# Side-chain replacements in an antibody against EutQ

A protein surface that mixes aromatic rings with charged groups poses a chemical problem. Covering the rings releases water favorably, but covering a charge is costly unless a partner replaces the water it loses. The site considered here, on the ethanolamine utilization protein EutQ from Alphaproteobacteria, spreads such a mixture across strands, loops and short helices. The binder is an antibody Fv. All structures and binding changes below are computational predictions, not experimental observations.

Target sequence: MTKTTPARVVPFDQLDFAPRFDYGHMAKVTEVIGGGDGSLLGTGFGRFENAEIPWTVKYDEVLLVLEGEVTVRTAEGDLTAAPRDCIWLPNGTELTYIAESALVFYAIQPTNWAEE

Starting Fv: VH: QVQLQESGPGLVKPSETLSLTCTVSGGSVSRRLVDWGWIRQPPGKGLEWIGSIFALDTTDYNPSLKSRVTISVDTSKNQFSLKMNSMTAADTAVYYCARSLEPKNPHGLFGPITAFAYWGQGTLVTVSS VL: QSALTQPPSVSGAPGQRVAISCTGSSANVGKGTAVHWYQQLPRTAPKLLIYGDDKRPSGVPDRFSGSQSGTSASLVITGLQPEDEADYFCQSTEPSLKAVVFGTGTKVTVL

Co-folded model of the target and the binder:
């Protein structure tokens, strides 16, 4: 239904980070491309501050660390990533996002995972 | 629109198991970005969260009750249920089922909002010999 | 598990302002999890009043407002009306326990 938006630059400095639901003091998120663009690829940036966020991913997820350090704690151990590292998180992974101060780019598929 | 209604026994004997069911109407129990929760309130006292199920597959429980609580979903009946073992007089309370607020623009990383926007009427469960 | 601390009661005359505190710890409110508020009229189920620290659901009058700072949150009722006489509960989460935590509750009496 949603038509694909045209190719464009999305300038980082014009993005508005917003508190993410219950974890708004630990995480602010801004979308780059998602369902509103007619895409099943969902992307954006996340800024973590003193974060400890439990979650079970409902999509395939890749995190690219841009600033700081991110640890993803799983039942099988901790996955720690520094800037320029990527973390692969397949759908169904039970995890905790842990970071003192970090900026990440995320990509998820499908971005419409919450729609029924 | 969404309506919740608790059903189950009002009287349970000590050491027995409580089973309550919440019937959902005007919406689907299969909605992925909401918590389906059970909260209780002893007469004249405050609210205590028992547990919740999220996205049909992720359950969390009050640590003080976790050893004797199970929450489950029956999508074919549009219901979710509470089972609590080993009931005592201290478990006498009004039991509520509830659904969390569904966030707008849920795309991207993690949700949900754990604010309970829809509540059943509550059912009094008395534990007495 | 610890509850969030609220005063047992507050009171005010019609038209006055009352405030209800909700004090948590570094493991919950101070960790940065959102605070929600509920109004419970006598013999009724709780009703969501404020979510996400300061947001009002549709139908909640603007005389109700919320805020959060540090390990505490506050619900303010301005222009107090007789129908505001109720119990009020705050709620947050404790992420390390994956647990929802309610406050102890505050009875508001309109004089």
């Amino acid at each position: 239904m949603t038509k694909t938006t045209p190719a464009r630059v999305v300038p980082f400095d014009q993005l508005d980070f917003a508190p993410r639901f219950d974890y708004g003091h630990m995480a602010k998120v801004t979308e780059v491309i998602g369902g509103g663009d007619g895409s099943l690829l969902g992307t954006g940036f996340g800024r973590f501050e003193n974060a400890e966020i439990p979650w079970t991913v409902k999509y395939d997820e890749v995190l690219l660390v841009l600033e700081g350090e991110v640890t993803v704690r799983t039942a099988e151990g901790d996955l720690t990533a520094a800037p320029r590292d990527c973390i692969w998180l397949p759908n169904g992974t039970e995890l905790t996002y842990i970071a003192e101060s970090a900026l990440v780019f995320y990509a998820i598929q499908p971005t419409n995972w919450a729609e029924e | 629109q969404v309506q919740l209604q608790e059903s189950g026994p009002g009287l349970v004997k000590p050491s027995e198991t409580l089973s309550l069911t919440c019937t959902v109407s005007g919406g689907s129990v299969s909605r992925r970005l909401v918590d389906w929760g059970w909260i209780r309130q002893p007469p004249g006292k405050g609210l205590e969260w028992i547990g919740s199920i999220f996205a049909l597959d992720t359950t969390d429980y009050n640590p003080s009750l976790k050893s004797r609580v199970t929450i489950s979903v029956d999508t074919s009946k549009n219901q979710f249920s509470l089972k609590m073992n080993s009931m005592t007089a201290a478990d006498t309370a009004v039991y509520y089922c509830a659904r969390s607020l569904e966030p707008k623009n849920p795309h991207g990383l993690f949700g949900p909002i754990t604010a309970f926007a829809y509540w059943g009427q509550g059912t009094l469960v008395t534990v007495s010999s | 598990q610890s509850a969030l601390t609220q005063p047992p009661s507050v009171s005010g005359a019609p038209g006055q302002r009352v405030a209800i505190s909700c004090t948590g710890s570094s493991a919950n409110v101070g960790k940065g999890t959102a605070v929600h508020w509920y109004q419970q009229l006598p013999r009724t189920a709780p009703k969501l009043l404020i979510y996400g620290d300061d947001k009002r659901p549709s139908g909640v009058p603007d005389r109700f407002s919320g805020s959060q700072s540090g390990t505490s949150a506050s619900l303010v009722i301005t222009g107090l009306q007789p129908e505001d006489e109720a119990d009020y509960f705050c709620q947050s989460t404790e992420p390390s326990l994956k647990a929802v935590v309610f406050g102890t509750g505050t009875k508001v009496t309109v004089l």

Antibody residues are marked HC (heavy chain) or LC (light chain) and numbered sequentially along each chain; unmarked residues belong to EutQ. Each mutant is made from, and compared with, the baseline, the best design up to that point.

## HC R32I

The replacement HC R32I, in CDR-H1, is predicted to destabilize the complex. The arginine hydrogen-bonds to the backbone of W113, whereas isoleucine rests against A114. A hydrocarbon side chain cannot donate a hydrogen bond, and the new packing apparently does not make up the loss.

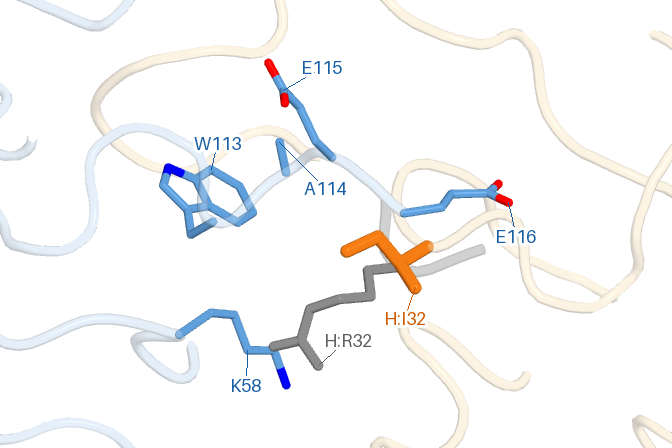
HC R32I is shown near W113 and A114, with the old side chain gray, the new one orange and target residues blue. Each close-up shows one of several predicted models, with close polar atoms joined by dashes; some don't hold up in repeat predictions, and the text doesn't count them.

## LC T33S

With LC T33S, in CDR-L1, predicted affinity decreases. Threonine packs against Y23, and serine keeps its hydroxyl but lacks its methyl group. That methyl may support the contact with the ring, although the mutant yields no reliable bound structure against which to check the idea.

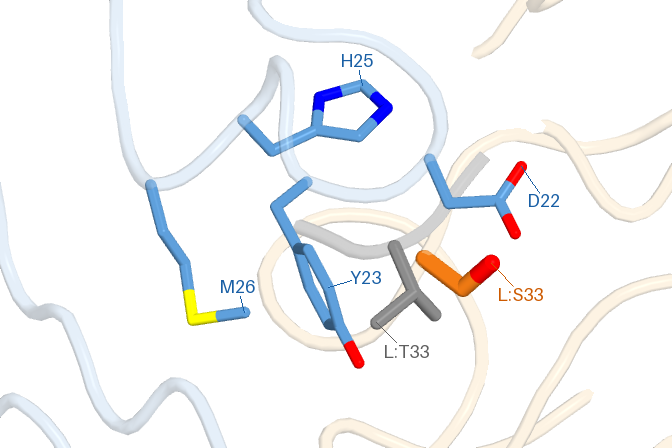
LC T33S is shown with D22, Y23, H25 and M26.

## HC L109Q

HC L109Q, in CDR-H3, gives a poorer predicted binder. Leucine lies against Y106 while its backbone hydrogen-bonds to R20. The mutant cannot be placed on the target with confidence, but a polar amide is plausibly a poor substitute for hydrocarbon beside this aromatic ring.

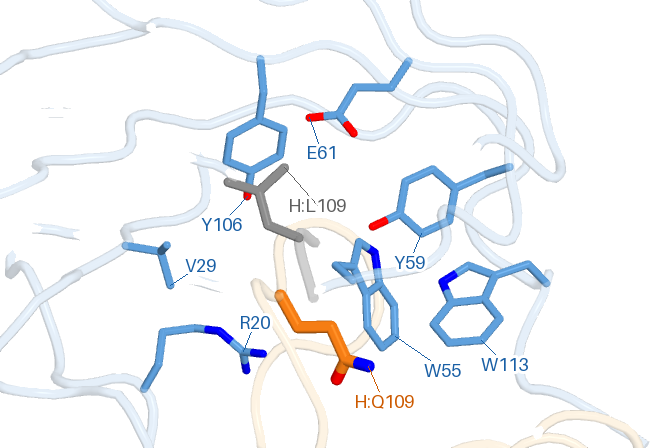
HC L109Q is shown among target residues including R20, Y59 and Y106.

## LC T33D

Predicted affinity decreases sharply with LC T33D. The binding geometry is again uncertain, so the explanation rests on chemistry. Like serine, aspartate lacks the methyl group that threonine can offer Y23. It also brings a negative charge near D22, which could account for the larger penalty.

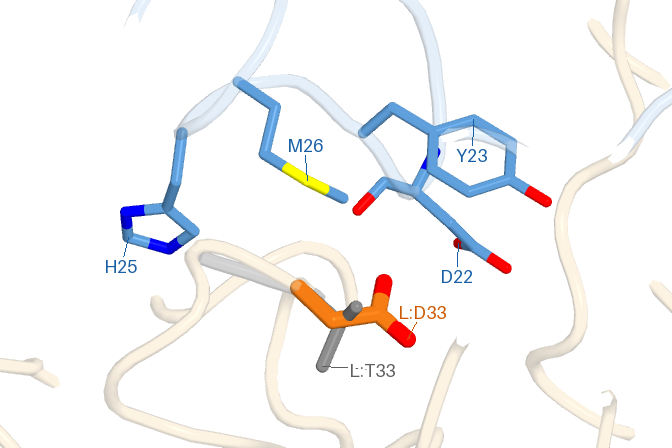
LC T33D is shown beside D22, Y23, H25 and M26.

## HC D57Y

HC D57Y, in CDR-H2, is predicted to destabilize the complex severely. The aspartate forms a salt bridge with K58, which neutral tyrosine cannot reproduce. The bulky ring may also be hard to accommodate, though no dependable model of this complex is available to show a clash.

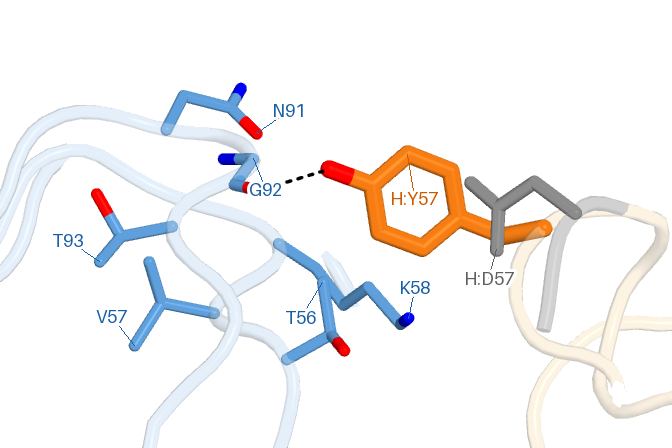
HC D57Y is shown with K58 and its surroundings, including T56 and N91.

## LC K31N

The CDR-L1 mutant LC K31N is a poorer predicted binder. Lysine packs along M26 and E52 and forms a salt bridge with the glutamate. Asparagine, shorter and uncharged, keeps only the M26 contact. The position appears to need both reach and positive charge to engage E52.

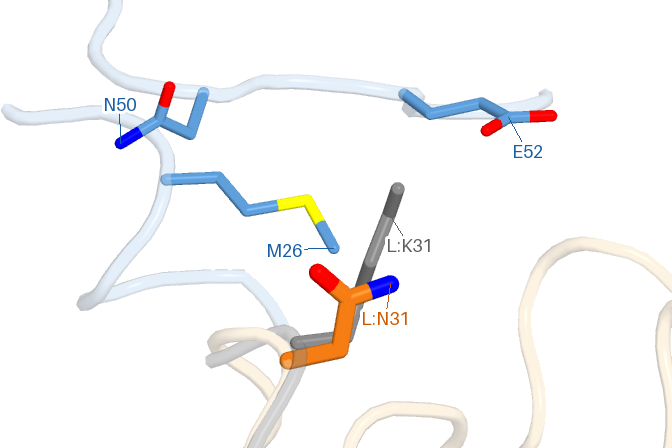
LC K31N is shown with M26, N50 and E52.

## HC P112Q

HC P112Q, in CDR-H3, is predicted to stabilize the complex. Both residues pack against W55, but glutamine adds a hydrogen bond between its backbone and that of D22. Proline has no backbone NH and restricts the chain, so the benefit may come from freeing the main chain. It comes despite the loss of the HC F110 backbone bond to R20 and of HC T114 packing against D22. This mutant becomes the baseline.

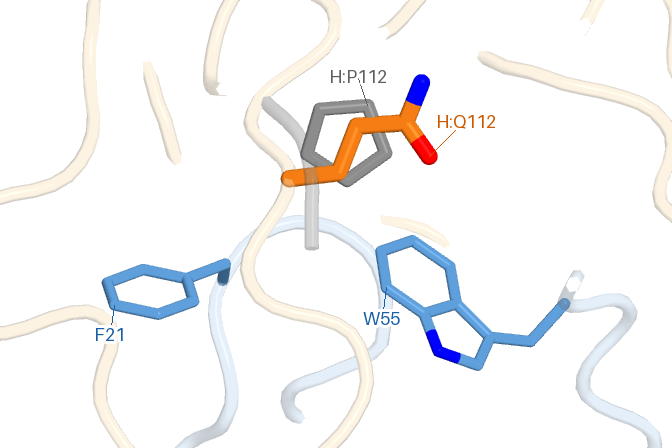
HC P112Q is shown next to F21 and W55.

## HC F54L

Predicted affinity decreases when CDR-H2 carries HC F54L. Phenylalanine lies against W55 and K58, but leucine only grazes them, and HC Q112 also loses its packing with W55. The HC F110 backbone gains hydrogen bonds to R20 and Y59, evidently without compensating. A broad, flat ring seems to cover this surface better than a branched aliphatic group.

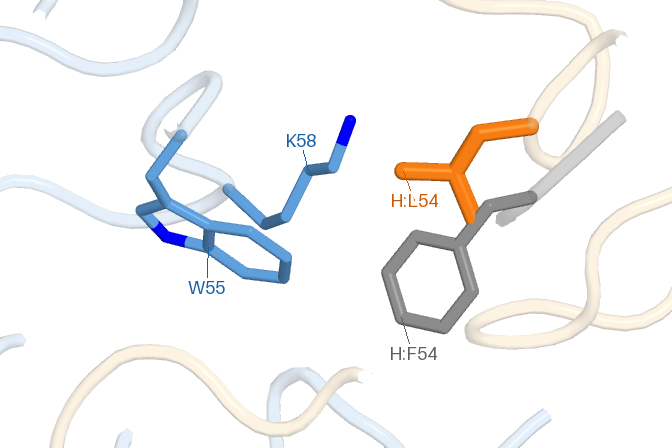
HC F54L is shown with W55 and K58.

## HC D57T

HC D57T is predicted to destabilize the complex. Threonine still reaches K58, but a hydrogen bond from a neutral group takes the place of the salt bridge. Other contacts shift both ways, with HC F110 gaining a backbone bond to Y59 and HC Q112 leaving W55. Together with the tyrosine mutant, this suggests that the negative charge itself matters opposite K58.

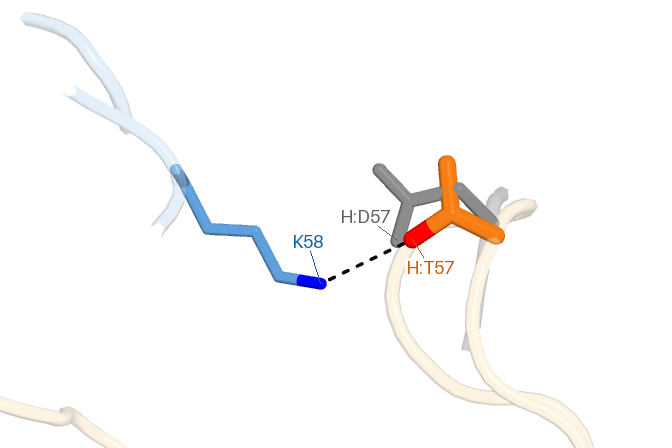
HC D57T is shown facing K58.

## LC K98W

LC K98W, in CDR-L3, makes a poorer predicted binder. Tryptophan retains the lysine's packing against P54 and adds a hydrogen bond to Y23, while CDR-H3 gains some contacts. However, HC T58 loses its hydrogen bond to K58, HC Q112 its packing with W55, and LC P95 its packing with P54. The large indole may secure its own contacts at the expense of the surrounding fit.

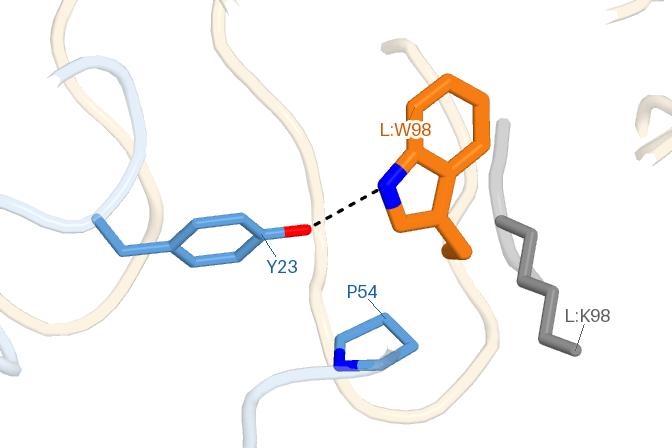
LC K98W is shown with Y23 and P54.

## LC P95A

With LC P95A, also in CDR-L3, predicted affinity is essentially unchanged. In the current baseline the proline packs against M26 and P54, whereas alanine makes only glancing contact with these residues and E52. The packing therefore seems to contribute little. With no clear gain, the baseline keeps its proline.

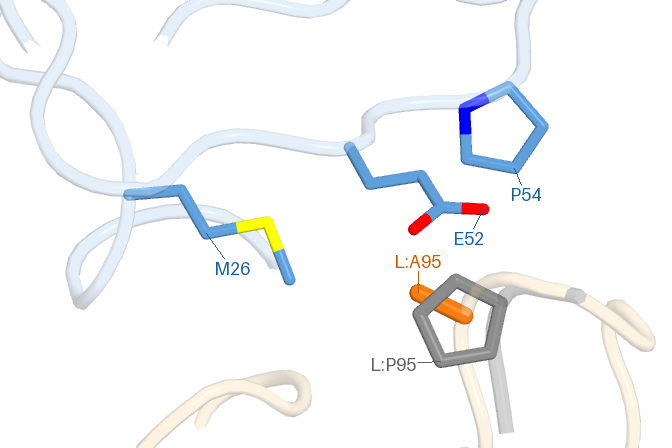
LC P95A is shown near M26, E52 and P54.

## LC T93L

Predicted affinity increases with LC T93L. This CDR-L3 threonine has no persistent contact with EutQ, but the longer leucine reaches D22 and Y23 and packs against both, probably filling unused space. The backbone bond between HC Q112 and D22 disappears, so an improvement does not require keeping it. The replacement joins HC P112Q in the baseline.

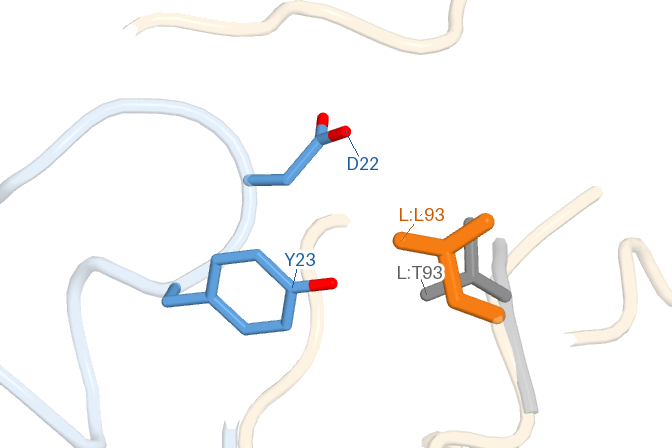
LC T93L is shown beside D22 and Y23.

## HC L109A

The HC L109A mutant is a poorer predicted binder. Alanine only brushes F21 and Y106, giving up the leucine's packing and its backbone bond to R20. HC P106 and HC H107 lose their backbone bonds to R20 too, although HC F110 gains one and HC Q112 regains its bond to D22. Since both a small and a polar substitute fall short, a sizeable hydrophobic group probably helps seat this loop.

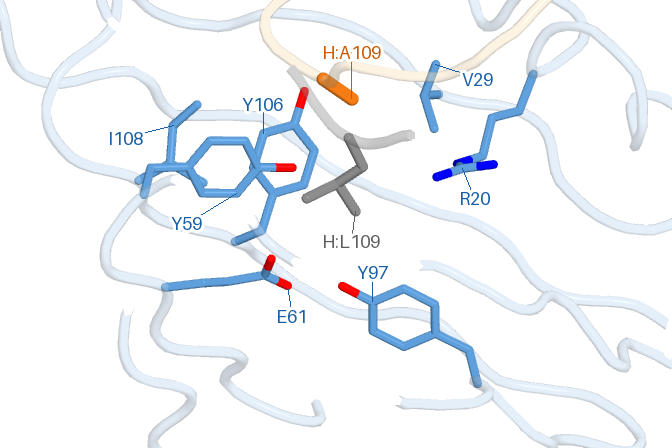
HC L109A is shown among target residues including R20, V29 and Y106.

## HC I113N

HC I113N, in CDR-H3, is predicted to destabilize the complex. Asparagine packs against F21 as isoleucine does, but an amide is harder to strip of water and probably suits the phenyl ring less well. Elsewhere, backbone bonds form to R20 and D22, while HC Q112 packing with W55 and a salt bridge between LC K98 and E94 are lost. The contacts alone do not settle which change dominates.

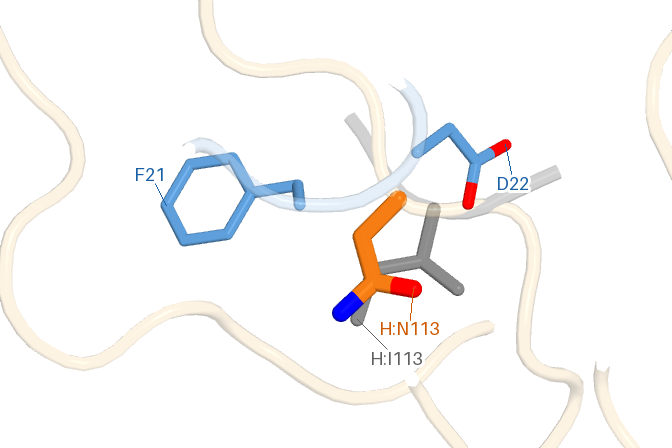
HC I113N is shown with F21 and D22.

## HC G111P

HC G111P, in CDR-H3, gives a better predicted binder. Glycine scarcely contacts R20, F21 and W55, whereas the proline ring packs against W55. Proline may also reduce the flexibility that the loop must surrender on binding. Nearby hydrogen bonds rearrange: the HC N105 backbone engages R20 as HC P106 and HC H107 release it, and HC H107 moves from the backbone of T111 to that of G35. The replacement is carried into the baseline.

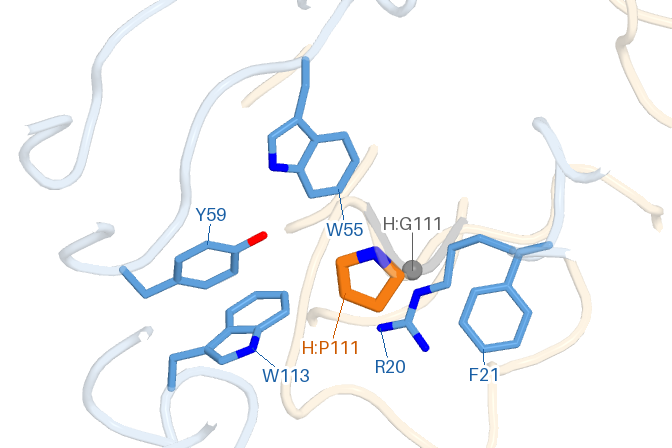
HC G111P is shown with R20, F21, W55, Y59 and W113.

## The resulting Fv

The best design combines HC P112Q, LC T93L and HC G111P. It is a far better predicted binder than the starting Fv, and its interface is modelled with confidence.

Final Fv: VH: QVQLQESGPGLVKPSETLSLTCTVSGGSVSRRLVDWGWIRQPPGKGLEWIGSIFALDTTDYNPSLKSRVTISVDTSKNQFSLKMNSMTAADTAVYYCARSLEPKNPHGLFPQITAFAYWGQGTLVTVSS VL: QSALTQPPSVSGAPGQRVAISCTGSSANVGKGTAVHWYQQLPRTAPKLLIYGDDKRPSGVPDRFSGSQSGTSASLVITGLQPEDEADYFCQSLEPSLKAVVFGTGTKVTVL

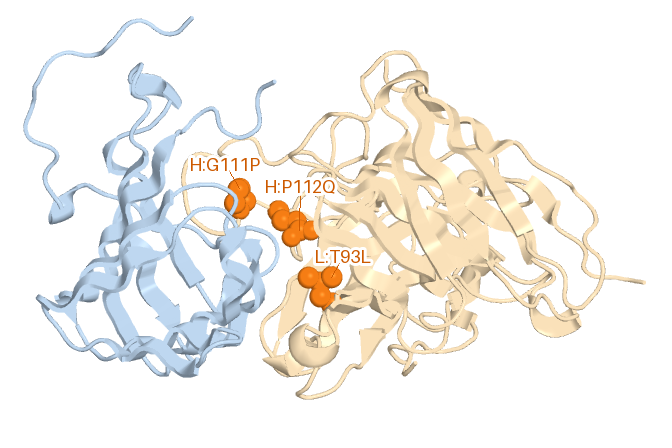
The whole final complex is shown with the target pale blue, the binder pale orange and the side chains that differ from the start as orange spheres.

## What EutQ asks of a binder

The predictions favor nonpolar side chains against the target's aromatic residues: leucine at HC 109 for Y106, isoleucine at HC 113 for F21, phenylalanine at HC 54 and proline at HC 111 for W55, and leucine at LC 93 beside D22 and Y23. Threonine is preferred at LC 33, against Y23. HC F110 sits among F48, I53, W55 and Y97 and looks central, although no mutant tests it.

Around this packing, the predictions favor complementary charges, with aspartate at HC 57 for K58 and lysine at LC 31 for E52. Arginine is preferred to isoleucine at HC 32, though its bond to W113 is absent from the final model. Proline has to be judged by position: it is favored at HC 111, inferior to glutamine at HC 112 and dispensable at LC 95.

The changes to avoid are those that shrink the hydrophobic contacts at HC 54 and HC 109, put amides at HC 109 or HC 113, neutralize the salt bridges to K58 or E52, or place tryptophan at LC 98. Aspartate at LC 33 and tyrosine at HC 57 carry the heaviest predicted penalties.